Side-chain choices in a minibinder for a HEAT repeat protein

A lone methionine stands out among the glutamates and alanines at the binding site of this target, a HEAT repeat domain-containing protein from unclassified Deltaproteobacteria. All structures and binding effects described here are computed predictions, not measurements.

Target sequence: MGQAEVQAFETSLIRDEERAVELAQRLTPEELFPLLTKYAKPVHPFGTRERVLGCLSQSEDERAVELLVTFLTPLATNDELRAQAAAVLADRNCGPVADELFDIIGRDVHRLLQLAPTLIGLSRAGGSRCRATLEGLRADLATLNAMTDAALEELEVIA

Starting binder, a 65-residue helical design and the first lead: MKKRLIKAILYRLRALVERGLRRGWKRSRIIRALYREAKKITDDPPVIVRAIRAVRRLLRELERR

Structure prediction before any mutation:
Amino acid sequence: MGQAEVQAFETSLIRDEERAVELAQRLTPEELFPLLTKYAKPVHPFGTRERVLGCLSQSEDERAVELLVTFLTPLATNDELRAQAAAVLADRNCGPVADELFDIIGRDVHRLLQLAPTLIGLSRAGGSRCRATLEGLRADLATLNAMTDAALEELEVIA
Amino acid sequence: MKKRLIKAILYRLRALVERGLRRGWKRSRIIRALYREAKKITDDPPVIVRAIRAVRRLLRELERR
Repeated sequence: MGQAEVQAFETSLIRDEERAVELAQRLTPEELFPLLTKYAKPVHPFGTRERVLGCLSQSEDERAVELLVTFLTPLATNDELRAQAAAVLADRNCGPVADELFDIIGRDVHRLLQLAPTLIGLSRAGGSRCRATLEGLRADLATLNAMTDAALEELEVIA
Repeated sequence: MKKRLIKAILYRLRALVERGLRRGWKRSRIIRALYREAKKITDDPPVIVRAIRAVRRLLRELERR
């Protein structure tokens, strides 16, 4: 019967991330994760969802990794929440959700590659915005390549 | 050029990392907080990504001590 504690936690998700994280640590995973799953849904305001990410960032439970991945899907819709979830996952064991991550990454890469032929068509627009966009894309691809290399290096250490 | 920006970001945010560790924040929470602070400084995704890599290395170093 942690009803009062549960209600205090739900109230804290509205306004106060540090309080929400503190209260989350007092709940059992069986109490906590149904609540975090409830408030992670896109129907809830950005601030509430962002505070759910705060609670997940402090949890070591495997269920946190599973819920974080749901912020990476197209249904998450908000780029900032996706980026925060990705930052949290950067230092987690993602083995339990590997198949979901493979699908997400593969789909996003595939969508980008489908646009690749239009890059040549885009160059016909010319101008400084076109150049800046193409140069920015090239830099972003170099960054992704470097992160992929780092992940492969980490894989070799594990193997 | 981007390496110097990354170093400046890490230098300015080292206090955040040390404060988070003192407060018992898990590494993932510190990394999220650093992402949010770096975002206030720059919207350039490659800089933010490199900063996250550097923080992961720093945290491993600090926790070994």

Q: Is the binder predicted to bind better with S28G and R29Y?

A: No, about the same, so neither is kept. In binder helix 2, Gly28 gives up serine's hydrogen bonds to target Val88 and Arg92. Tyr29 keeps arginine's contacts, adding a hydrogen bond to target Glu17 and packing against Gly54. The gains and losses may cancel.

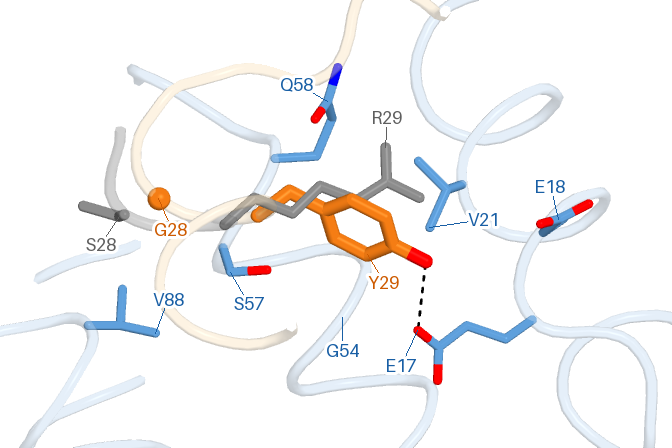
R29Y and S28G near target Glu17, Ser57 and Val88, with old side chains gray, new ones orange and target residues blue. Dashes in these pictures mark polar contacts in a single prediction; the text follows the consensus of the predictions, so the two can differ.

Q: Is predicted binding lost with S28G, R29Y, R32L and V49F?

A: No, it is gained, and this mutant becomes the current lead. The first two mutations looked neutral together, which points to R32L, V49F or both. Leu32 gives up a salt bridge to target Glu17 but nestles among Leu53, Ser57, Gln84 and Val88. Binder Arg36 takes over the hydrogen bonds Arg32 made to target Gln84 and the Glu50 backbone. In helix 3, Phe49 keeps target Met147 and trades Thr143 for Ala87. Better nonpolar packing is a plausible cause.

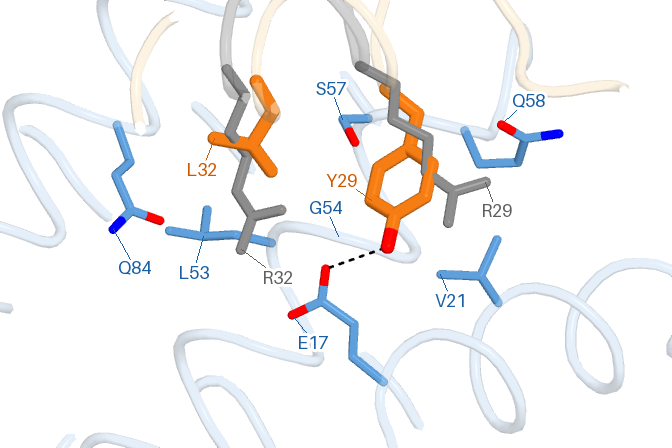
R32L and R29Y with target Glu17, Val21, Leu53, Ser57 and Gln84.

Q: Is the combination Y29F, L32I, F49E and R56Q favourable or unfavourable for binding?

A: Strongly unfavourable in the prediction, with no reliable bound arrangement. Phe29 lacks the hydroxyl for bonding to target Glu17, Ile32 reshapes a packed side chain, Glu49 puts charge where a ring met target Met147, and Gln56 cannot form a salt bridge to target Asp91. Any could contribute.

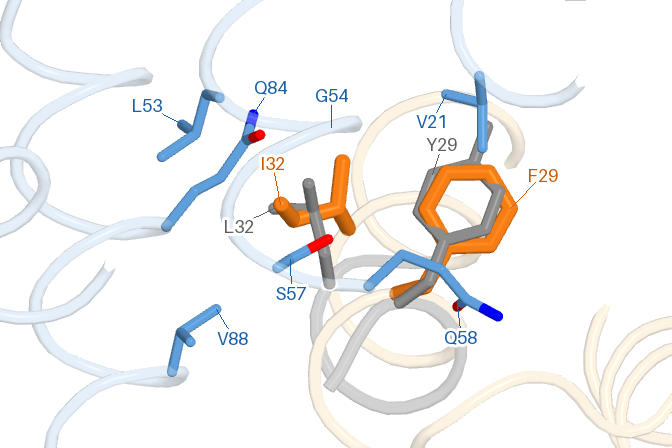
Y29F and L32I with target Val21, Leu53, Ser57 and Val88.

Q: If R23E and F49V were the only differences from the current lead, would binding remain the same?

A: No, it is predicted to decrease. In helix 1, Glu23 loses arginine's salt bridge to target Glu18, while the smaller Val49 no longer reaches target Ala87 or Met147. The two losses cannot be weighed separately.

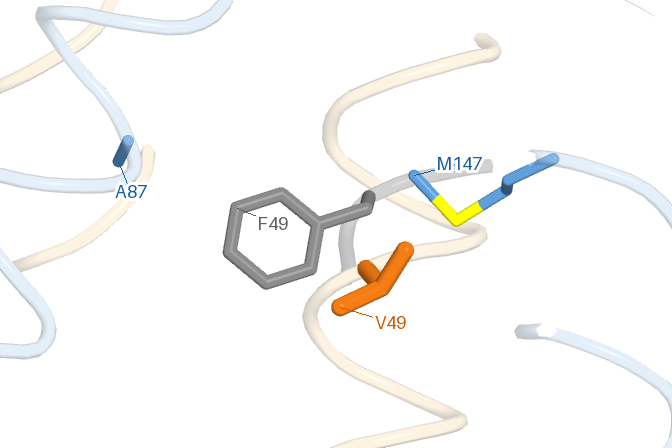
F49V with target Ala87 and Met147.

Q: Could R23E, R36K, P46L and R65Q weaken the interaction?

A: Yes, they are expected to weaken it. The bridge to target Glu18 disappears again. Lys36 keeps salt bridges to target Glu17 and Glu50 but loses arginine's hydrogen bonds, and binder Tyr29 and Leu32 also shed contacts. Leu46 meets target Ala146 instead of Thr143, and position 65 stays off the interface.

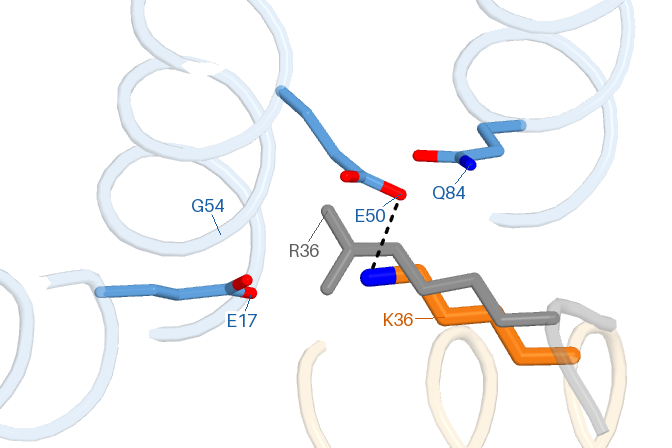
R36K with target Glu17, Glu50 and Gln84.

Q: Does the binder bind better with K26E, R27K, Y29R and Y35L?

A: No, predicted binding is far worse, and the binder cannot be placed with confidence. Glu26 may be repelled by target Glu60, which the loop's lysine lay against. The mutant also removes the rings at 29 and 35 and alters a partner of target Asp91, so the cause is unresolved.

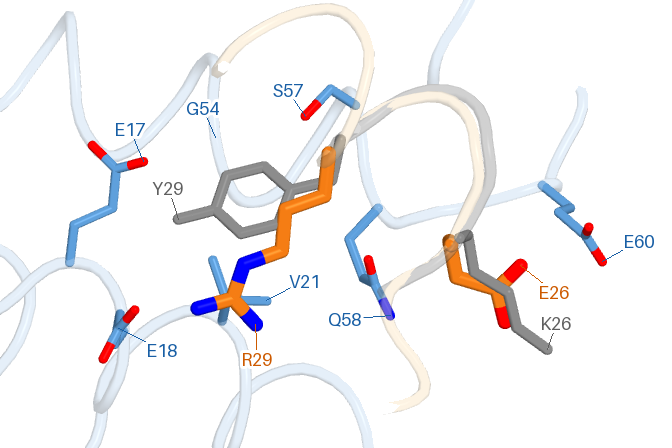
Y29R and K26E, laid onto the current lead's pose, with target Glu17, Val21, Gln58 and Glu60.

Q: Is binding lost with Y29N and F49V?

A: Yes, modelled binding declines sharply, leaving no trustworthy complex. Both mutations replace rings with smaller side chains, probably reducing packing against target Val21 and Gly54 at one end of the site and Met147 at the other.

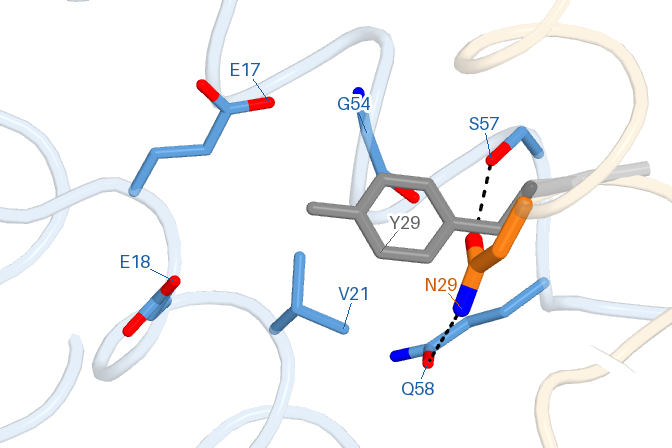
Y29N with target Glu17, Val21, Gly54 and Gln58.

Q: Are L32A and R36Y together favourable or unfavourable?

A: They are predicted to be very unfavourable, and no dependable pose emerges. Ala32 is probably too short to fill the space between target Leu53 and Val88, and uncharged Tyr36 cannot replace the salt bridges to target Glu17 and Glu50.

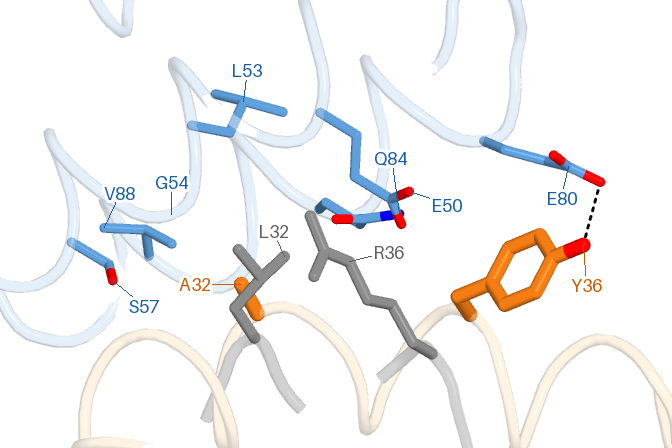
R36Y and L32A with target Glu50, Leu53, Gln84 and Val88.

Q: If the current lead changed only by I31R and F49W, would binding stay the same?

A: No, computed binding decreases. Arg31 forms a salt bridge to target Asp91, which isoleucine simply rested against, but binder Arg27 loses its own, so the bridge merely changes hands. Trp49 touches target Ala87 but loses Met147, suggesting that the larger ring fits less well.

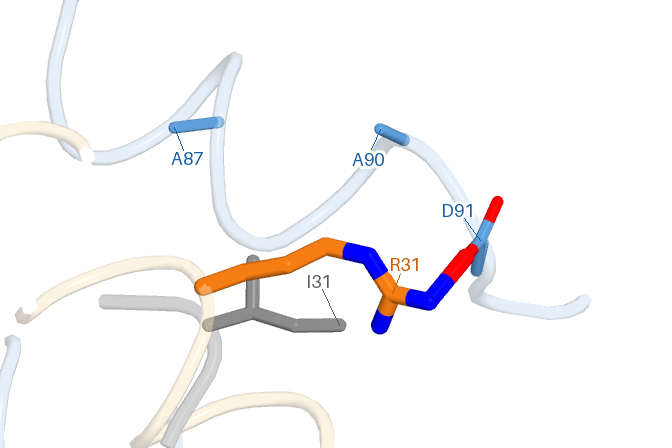
I31R with target Ala87, Ala90 and Asp91.

Q: Could W25K and R36K weaken the interaction?

A: Yes, weaker binding is predicted. Loop position 25 only grazes the target either way. Lys36 keeps the salt bridge to target Glu50 but loses the one to Glu17, along with arginine's hydrogen bonds. A single amino group seems a poor substitute for arginine's broad guanidinium group, although W25K may also contribute.

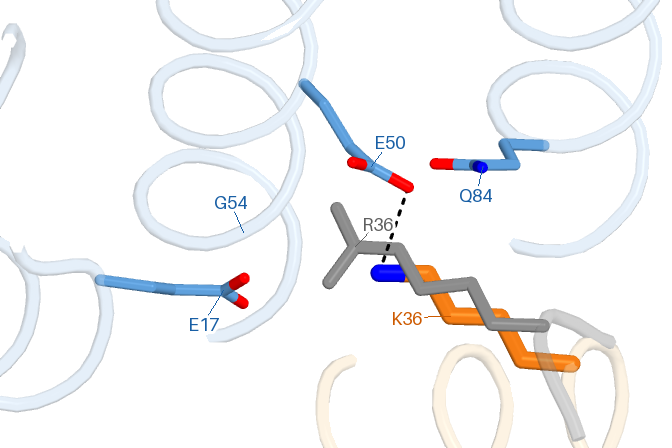
R36K with target Glu17, Glu50, Gly54 and Gln84.

Q: Does the binder bind better with R36Y and R56K?

A: No, it is predicted to bind far worse, with no convincing placement. Lys56 retains the charge that paired with target Asp91, whereas Tyr36 removes the charge between target Glu17 and Glu50, making it the likelier cause.

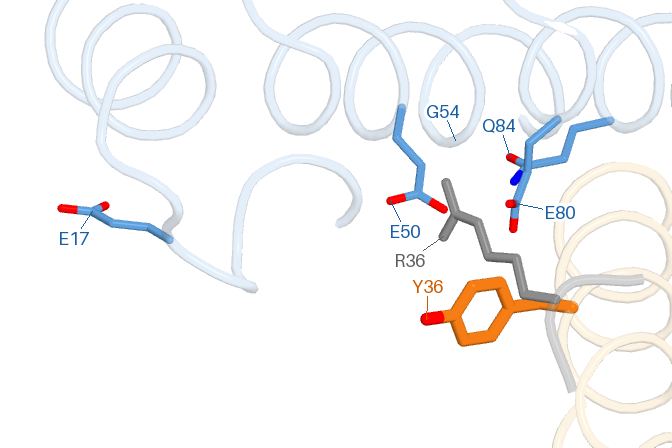
R36Y with target Glu17, Glu50, Glu80 and Gln84.

Q: Is binding lost with K26Q and R36V?

A: Yes, predicted binding falls steeply and the pose becomes uncertain. Position 26 bonds to target Gln58 through its backbone, which glutamine could also do. Short, nonpolar Val36 cannot make arginine's polar contacts, so suspicion again falls on position 36.

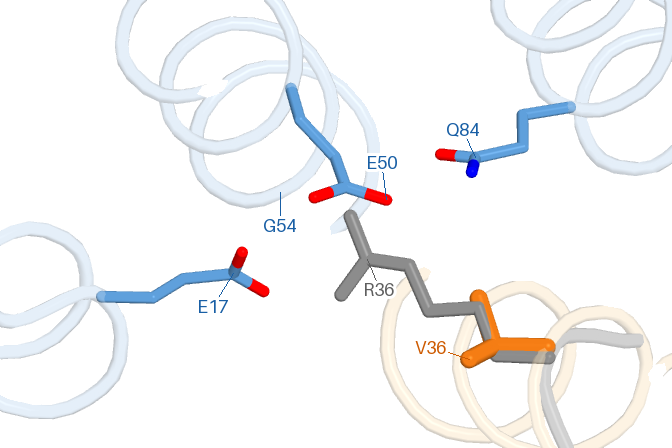
R36V, laid onto the current lead's pose, with target Glu17, Glu50 and Gln84.

Q: Are P45K and P46L together favourable or unfavourable?

A: Favourable in the prediction, and this mutant becomes the current lead. At the start of helix 3, Leu46 keeps proline's contact with target Thr143 and adds Ala146, while Lys45 only brushes the surface. Binder Phe49 and Arg53 now reach target Ala150, and Arg53 pairs with target Glu153, though binder Lys39 loses its bridge to target Glu80. Replacing the prolines may let the helix settle more closely. P46L also appeared in an earlier, poorer mutant, so neither mutation earns sole credit.

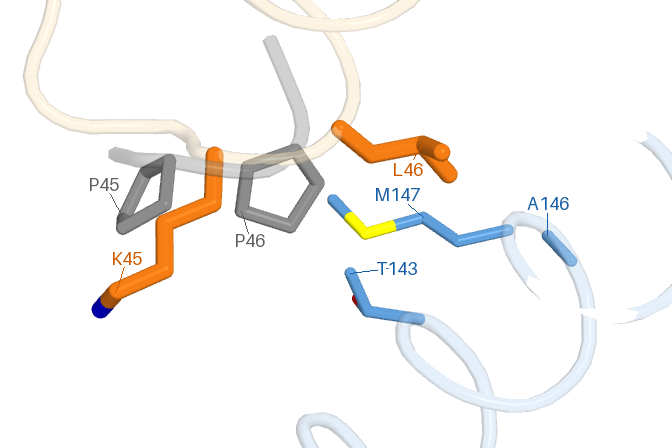
P46L and P45K with target Thr143, Ala146 and Met147.

Q: If R23K, Y29F, L32F and L46S were the only differences from the current lead, would binding remain the same?

A: No, a large decrease is predicted. Lys23 loses the bridge to target Glu18, and Phe29 the hydrogen bond to target Glu17. Bulky Phe32 shifts from target Gln84 and Val88 toward Glu50, perhaps explaining why binder Arg36 loses its hydrogen bonds. Ser46 exchanges packing for hydrogen bonds to target Asp140 and Thr143, while binder Asp44 comes close to the like-charged Asp140.

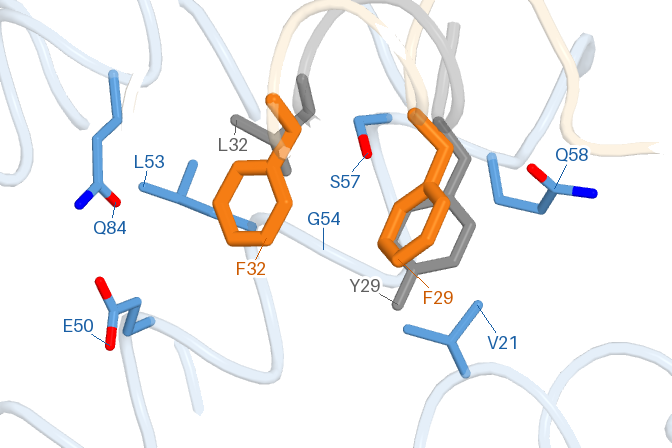
Y29F and L32F with target Val21, Glu50, Leu53 and Gly54.

Q: Could K26Y, G28R, R53M and R56W weaken the interaction?

A: Yes, they are expected to weaken it greatly. Tyr26 and Arg28 gain polar contacts with target Glu60, but Arg28 also sits near the target's positive Arg92, and binder Tyr29 loses its backbone bond to target Ser57, which suggests crowding. Met53 forfeits salt bridges to target Glu153 and Glu154, and Trp56 leaves target Asp91 for Glu154 and Ile158.

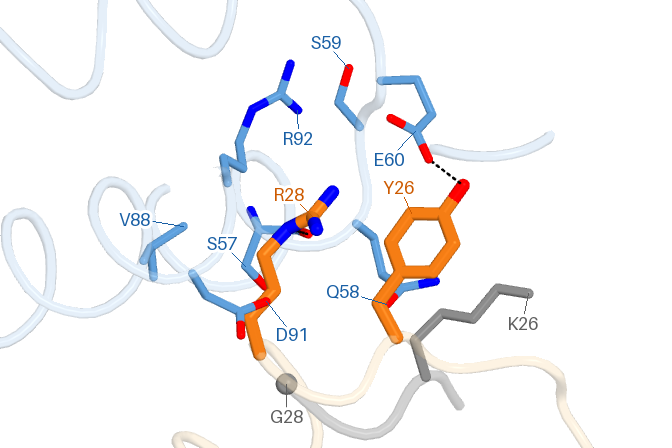
G28R and K26Y with target Ser57, Gln58, Glu60 and Arg92.

Q: Does the binder bind better with R23K and K39R?

A: No, predicted binding is about the same, and the current lead stays. Lys23 preserves the salt bridge to target Glu18 in this mutant. Arg39 restores one to target Glu80, and the contacts do not explain why that brings no gain.

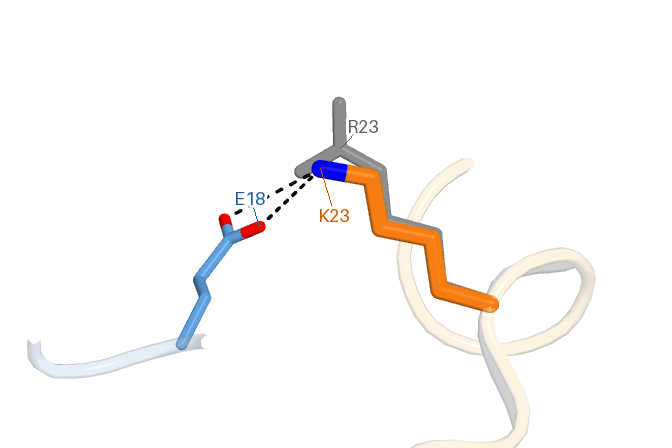
R23K with target Glu18.

Q: Is binding lost with Y35A and F49D?

A: Yes, modelled binding declines. Ala35 loses tyrosine's hydrogen bond to target Glu80 and nearly all its packing on Ala83, Gln84 and Ala87. Asp49 still touches target Met147 but not Ala150, and binder Arg53 loses its salt bridges. A carboxylate probably suits this nonpolar patch and its acidic surroundings poorly.

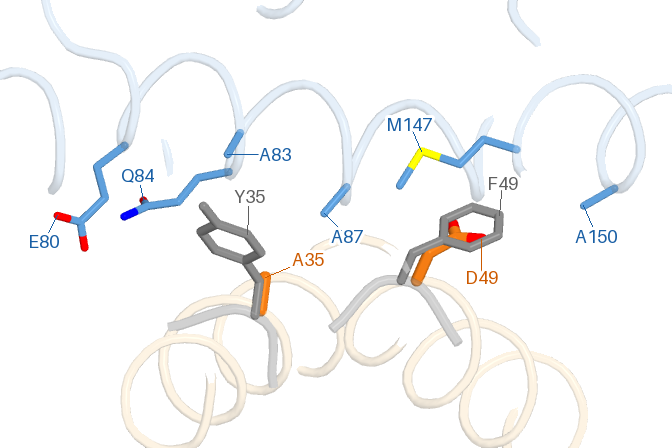
Y35A and F49D with target Glu80, Ala87, Met147 and Ala150.

The best design overall carries S28G, R29Y, R32L, P45K, P46L and V49F, and is predicted to bind far better than the start.

Final sequence: MKKRLIKAILYRLRALVERGLRRGWKRGYIILALYREAKKITDDKLVIFRAIRAVRRLLRELERR

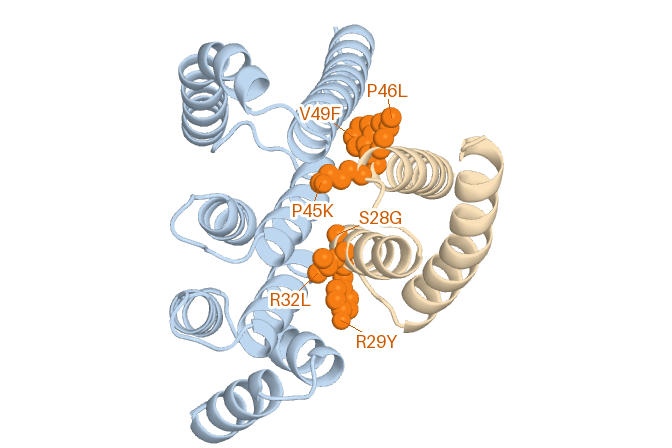
The whole final complex, with the target pale blue, the binder pale orange and side chains that differ from the start as orange spheres.

The predictions favour nonpolar packing bordered by positive charges that meet the target's acidic residues. On binder helix 2, they favour Tyr29 against target Glu17 and Val21, medium-sized Leu32 between target Leu53 and Val88, Tyr35 over target Ala83 and Ala87, and Arg36 linking target Glu17, Glu50 and Gln84. Every mutant replacing Arg36 fares worse, though each carries other mutations too. On helix 3, they favour Lys45 with Leu46 in place of the prolines, and Phe49 against target Met147 and Ala150. Around these, positive side chains at binder positions 23, 27 and 53 pair with target Glu18, Asp91 and the Glu153–Glu154 pair, respectively.

Since the mutations come in groups, the warnings are inferences. The predictions argue against acidic residues at binder positions 23, 26 and 49, small replacements for the rings at 29, 35 and 49, extra bulk at 28, 32 and 49, and new salt bridges that merely displace existing ones.